A phenylalanine on one strand of the target, a Tse2 ADP-ribosyltransferase toxin domain-containing protein from Aspergillaceae, lies against the sheet of a 93-residue minibinder, with target loops on either side.

Target sequence: MHRFQMQPKSQLFDFEKQQGRYVRDSLVVSEGGLVFPKLSGSFPYSNGPVFRPNTCLMQELLRTDYDRYDEEVEGGYSPADPQVVSIKKGTEIPESLVLFREDSSRFSLQPSRPLLLDDFNNILDEFYSTSAILTNAADWMETHEYHNAFADNAEEVWIQH

Starting binder: MVLSFIIKKERPYSAREFRRILEEEFRPLLEKYGSPKIEIYKHGRTILARIKVGKQRVFLLLEGRKLSVAIRAPSPEFMNEFIALLYRVFGAR

Computed backbone of the complex, before any changes:
Amino acid sequence: MHRFQMQPKSQLFDFEKQQGRYVRDSLVVSEGGLVFPKLSGSFPYSNGPVFRPNTCLMQELLRTDYDRYDEEVEGGYSPADPQVVSIKKGTEIPESLVLFREDSSRFSLQPSRPLLLDDFNNILDEFYSTSAILTNAADWMETHEYHNAFADNAEEVWIQH
Amino acid sequence: MVLSFIIKKERPYSAREFRRILEEEFRPLLEKYGSPKIEIYKHGRTILARIKVGKQRVFLLLEGRKLSVAIRAPSPEFMNEFIALLYRVFGAR
């Protein structure tokens, strides 16, 4: 499963307090600073990073976000180093996190109990450092060409029960 | 092992109903595997149940008619029995 991330580190943020940032890193945070898991069909949809199999939809989302990022940093400087975070099927999830399935091709890695936002980001980075592969986004796209992506309804790729 | 899936329920449940169901329908199964601990957190329309029994961990995330299930259990027997019970209690009929 794969996720586009603007930085090598997790930088999830409170949607209500920090407008104009990368929208897929936004969360709903309670007034006590706690992140509760959620499954709502409205934005922000999940209170944690979303992972998808390498499907046409995932490729479309990733490339759209990368193209927008690339256009915004046009100006001759090296941009921030956007990454694709990859977790392998069967990876052990730490007790502080839960991988919830939200539909056939959408999984979210959310708190297993209410967590402070900063604690959640730190826990995610610790998990990524031990159990994920971070690949430069441009390099990932070069080695995972769009025409080789699975169909959006290829359930045999991510059958988990 | 980690298993994640979703069940669409026939109807929404209140937190009180959900706790009652876990205590009445699920506790007998859980007690076969140790002394269960059930924690329930509610925030807005979302209910999270954390179940611990022995080395088994179950996370139930309830919102409206959707029940997302994540099971981390070394016992295949527990996995199979718990999933069967989930569908018996919450599955559409």

Every structure and outcome here comes from computer prediction, and none is measured. Each variant is compared with the template, the best design so far. Mutations are always in the binder.

Problem. Binder F59, on strand 4, rests against target V98, F100 and S112. If the F59Q variant were made, would it lose its predicted grip?

Solution. Yes, its grip would loosen greatly, and no reliable pose emerges. A polar amide is probably a poor partner for the greasy V98 and F100.

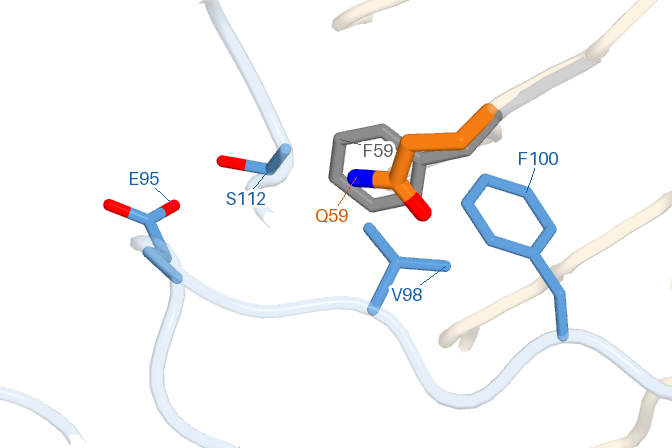
F59Q overlaid on the template's pose near target V98, F100 and S112, with the old side chain gray, the new one orange and target residues blue. In every panel, a dashed line is a polar contact in that particular model; the text goes by what most predictions agree on, which may be fewer bonds.

Problem. Binder H43 touches target S30 and F36, while L61 sits against target P37, L39 and F100. What happens to binding if we go with H43S and L61F?

Solution. Predicted binding gets weaker, and the binder's placement becomes uncertain. Serine may be too short to reach F36, or phenylalanine too bulky for the leucine's space.

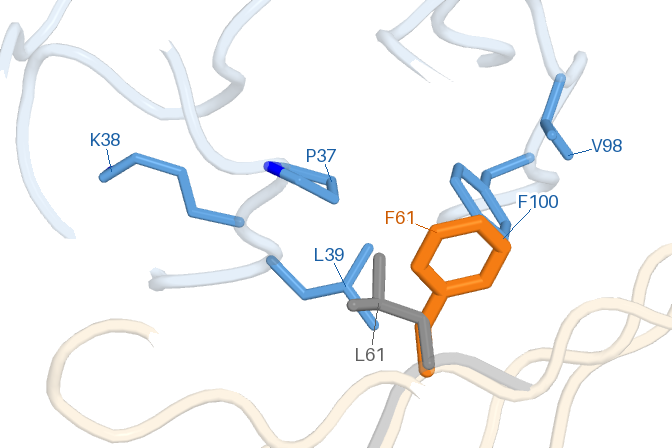
L61F overlaid on the template's pose near target P37, L39 and F100.

Problem. Binder Y41 lies against target R113 and P114. R72 touches target I93 and hydrogen-bonds to its backbone. Is the Y41F, R72D variant predicted to bind less well than the template?

Solution. Yes, less well. F41 keeps the tyrosine's contacts, but D72 finds no lasting partner, the pose shifts, and binder R57 loses its salt bridge to target E95. The short, acidic aspartate is the likelier cause, though it is not tested alone.

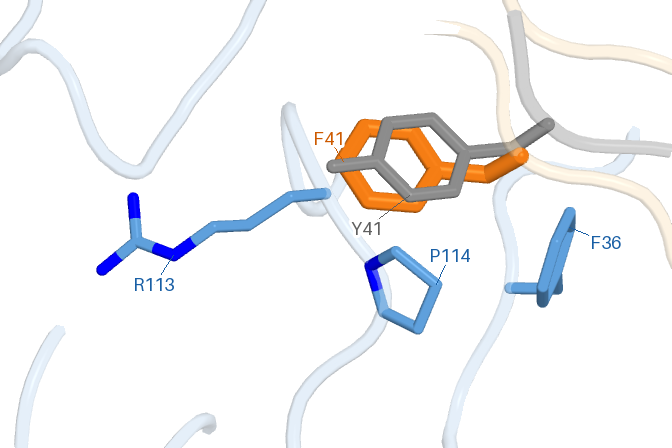
Y41F beside target F36, R113 and P114.

Problem. Binder S68 hydrogen-bonds to the backbone of target R101, and R72 to that of I93. Would S68E with R72K loosen the modelled grip?

Solution. Yes, sharply, leaving no dependable pose. Glutamate may crowd a close approach to the target strand, and lysine keeps arginine's charge without its hydrogen-bonding geometry. Either could be responsible.

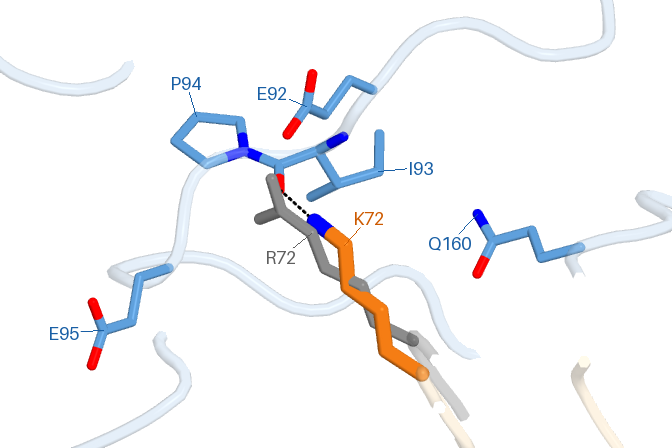
R72K near target E92, I93 and E95.

Problem. What happens to binding if F59A replaces the ring that meets target V98, F100 and S112?

Solution. Predicted binding gets much weaker, and the complex cannot be placed with confidence. Alanine is nonpolar, but its methyl group probably leaves too much of this patch uncovered.

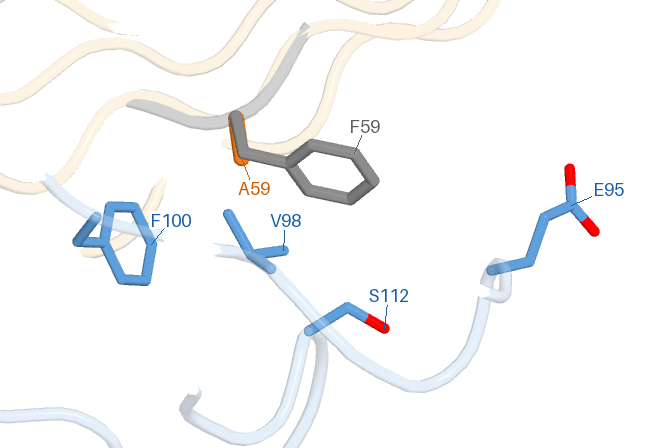
F59A overlaid on the template's pose near target V98, F100 and S112.

Problem. Binder F5 only grazes target R101, while L61 contacts target P37, L39 and F100. Is the F5H, L61I variant expected to bind less well?

Solution. Yes, far less well, with no trustworthy pose. Isoleucine branches closer to the backbone than leucine and may fit badly, but losing F5 could also disturb the binder's own fold.

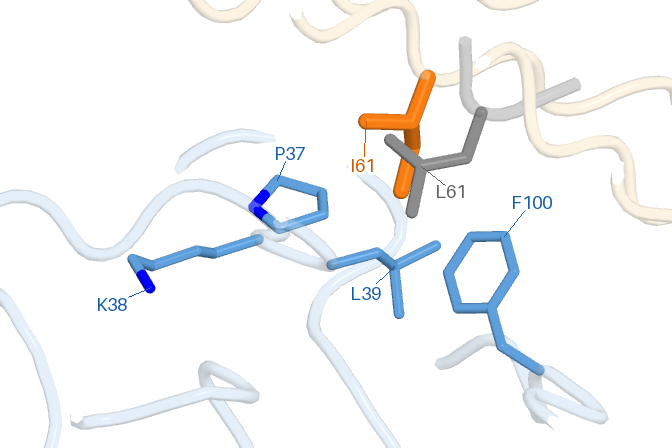
L61I near target P37, L39 and F100.

Problem. If L61K alone replaced the leucine among target P37, L39 and F100, would the binder lose its predicted grip?

Solution. Yes, by a wide margin, and no clear pose remains. This mutation isolates position 61, where burying a charge among nonpolar side chains is probably costly.

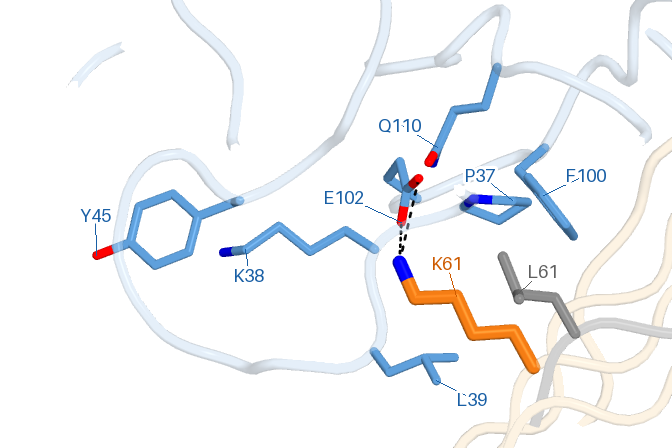
L61K near target P37, L39 and F100.

Problem. Binder S4 hydrogen-bonds to the backbone of target L99, and F59 covers target V98, F100 and S112. What happens to binding with S4Q and F59M?

Solution. It gets weaker in the model. M59 retains the ring's partners, but Q4 makes no stable contact. Binder L48 gains target P114 while L61 loses target L39. The missing serine bond is a plausible cause, although the two mutations are not separated.

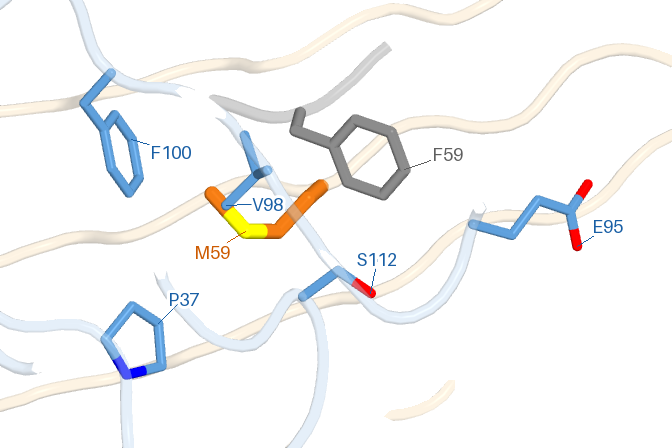
F59M near target V98, F100 and S112.

Problem. Binder R57 forms a salt bridge with target E95, near where F59 meets target V98, F100 and S112. Is the R57E, F59M variant predicted to bind less well?

Solution. No, about as well, and the template stays. E57 has no steady partner, and in a shifted pose M59 touches target P37, F100 and S112. Binder R50 loses its bond to the target S112 backbone, while L48 gains target R113 and P114. The new packing may offset the losses, so the salt bridge seems dispensable here.

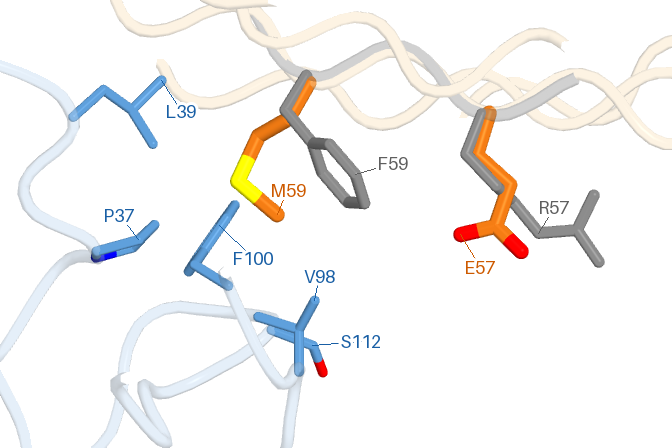
F59M and R57E near target P37, V98, F100 and S112, with the old binder overlaid on the new pose.

Problem. Binder F5 brushes target R101, and T46 brushes target P37 and K38. Would the F5A, T46M variant lose its computed grip?

Solution. Yes, much of it, and its pose is unresolved. Such faint contacts do not explain the loss. F5 may instead support the binder's fold.

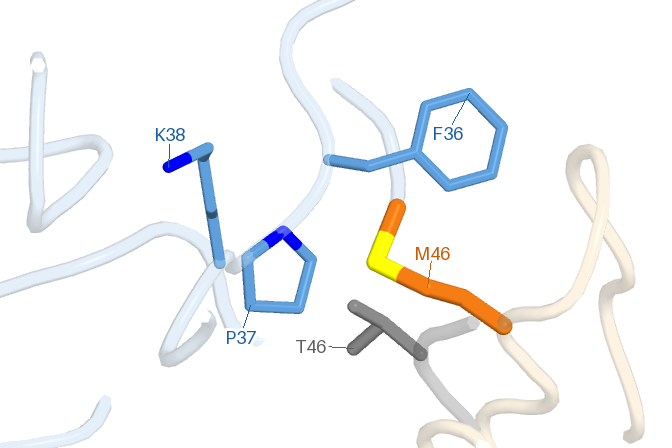
T46M beside target F36, P37 and K38.

Problem. Binder L3 has no consistent target contact, whereas L61 nestles against target P37, L39 and F100. What happens to binding with L3V and L61Q?

Solution. Predicted binding falls steeply, with no convincing pose. As with lysine, a polar group at 61 is the natural suspect, though L3V may contribute.

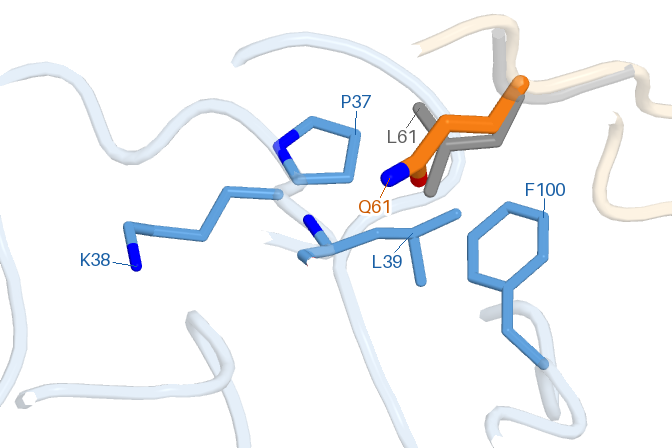
L61Q overlaid on the template's pose near target P37, L39 and F100.

Problem. Binder V2, on strand 1, makes no lasting contact with the target. Is the V2T variant predicted to bind less well than the template?

Solution. No, it binds better in the model, and V2T joins the template. T2 just reaches target Q160, and binder R50 gains a hydrogen bond to target S112. Threonine suits an exposed strand position, but the local contacts hardly account for the gain.

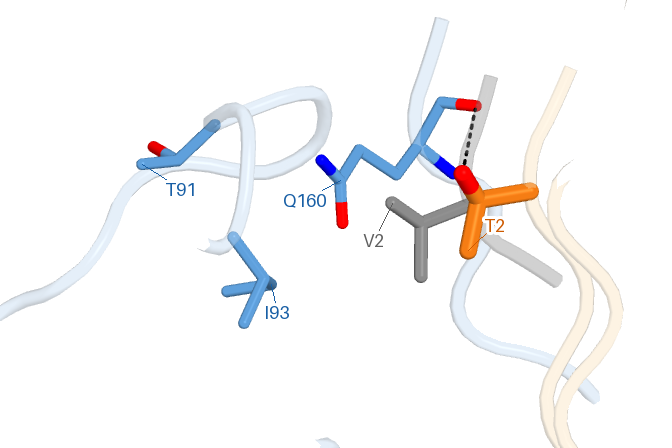
V2T near target T91, I93 and Q160.

Problem. Binder R50 hydrogen-bonds to target S112 and lies against it and R113. E63 touches target L39 and bonds to its backbone. Would R50L with E63Q loosen the predicted grip?

Solution. No, it stays about the same, and neither mutation is kept. L50 retains only R113, while Q63 preserves the L39 contacts, which apparently need no negative charge. Binder L3 gains target V157, and binder K52 comes near the like-charged target R113. These gains and losses may cancel.

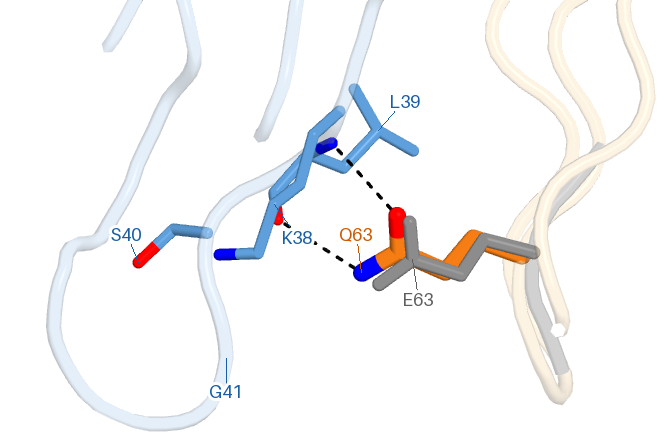
E63Q beside target K38, L39 and S40.

Problem. Binder F59 contacts target V98, F100 and S112. S68 touches target L39 and bonds to the R101 backbone. What happens to binding with F59M and S68W?

Solution. It is predicted to get much weaker, without a settled pose. Methionine at 59 has appeared in a variant that matched its template, so suspicion falls on tryptophan overfilling the space at 68.

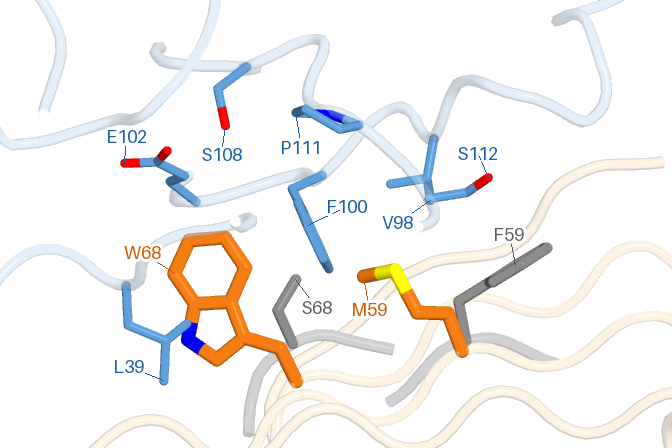
F59M and S68W near target L39, V98, F100 and S112.

Problem. Binder Y41 now leans on target F36, R113 and P114, while S68 meets target L39 and the R101 backbone. Is the Y41W, S68A variant expected to bind less well?

Solution. No, far better, and both mutations enter the template. W41 lies against target R113 and P114, and A68 against target L39 and F100. Binder S4 switches its backbone partner from target L99 to R101, while R50 loses its packing and backbone bond with target S112. A broader ring and a small nonpolar side chain may seat the sheet more snugly, but neither can take sole credit.

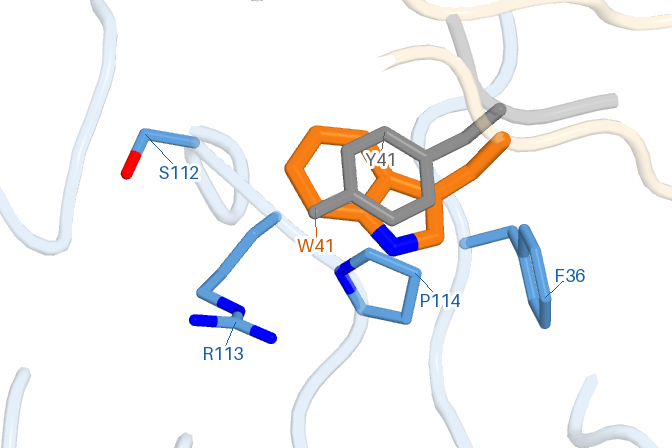
Y41W beside target F36, R113 and P114.

Problem. Binder L61 contacts target P37, L39 and F100, and E63 bonds to the L39 backbone. If the L61F, E63R variant were made, would it lose its modelled grip?

Solution. Yes, severely, with no credible pose. Phenylalanine may again crowd position 61, and arginine may be unable to replace the backbone bond made by glutamate or glutamine.

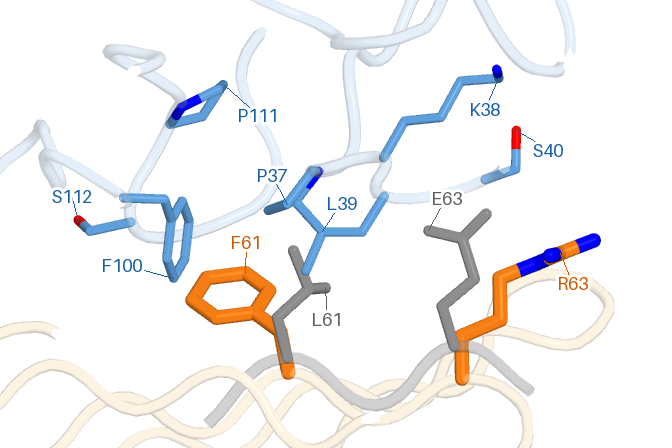
L61F and E63R near target P37, K38, L39 and F100.

Problem. Binder T46 lightly touches target P37, and F59 rests on target V98, F100 and S112. What happens to binding if we go with T46R and F59V?

Solution. Predicted binding improves, and both are carried forward. R46 hydrogen-bonds to the backbone of target F36 and P37 and lies along F36 and K38. V59 still covers target V98 and F100. Binder L48 gains target R113, R50 regains packing with target S112, and K52 forms a salt bridge with target E95. Arginine's reach probably helps, and valine appears large enough in this setting, but their shares are unknown.

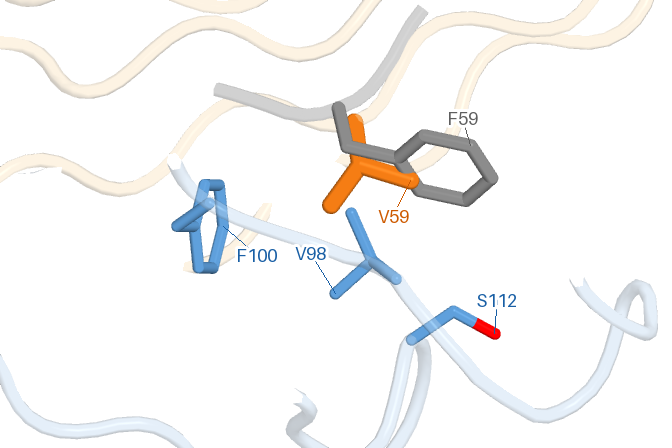
F59V near target V98, F100 and S112.

The best design overall carries V2T, Y41W, T46R, F59V and S68A. It is predicted to bind far better than the starting binder, with a confidently modelled interface.

Final binder: MTLSFIIKKERPYSAREFRRILEEEFRPLLEKYGSPKIEIWKHGRRILARIKVGKQRVVLLLEGRKLAVAIRAPSPEFMNEFIALLYRVFGAR

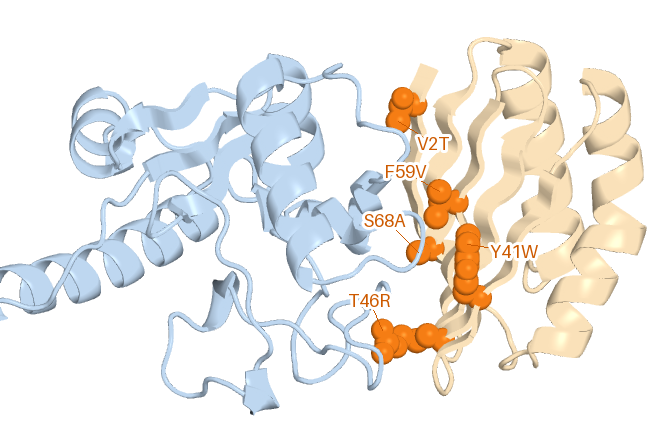
The final complex, with the target pale blue, the binder pale orange and side chains that differ from the start as orange spheres.

The predictions favor a closely fitted nonpolar center over target P37, L39, V98 and F100. That means leucine at binder 61, a nonpolar side chain larger than alanine at 59, and a small residue at 68, where alanine appears in the best design. Around this center they favor an aromatic ring at binder 41 against target R113 and P114, and hydrogen bonds to the target backbone from serine at 4, arginine at 46 and 72, and glutamate or glutamine at 63. Threonine is preferred to valine at 2.

The clearest things to avoid are glutamine or alanine at 59 and lysine at 61. Other replacements of L61, large residues at 68, and the loss of F5 or R72 also fare poorly in the predictions, though only in paired mutations.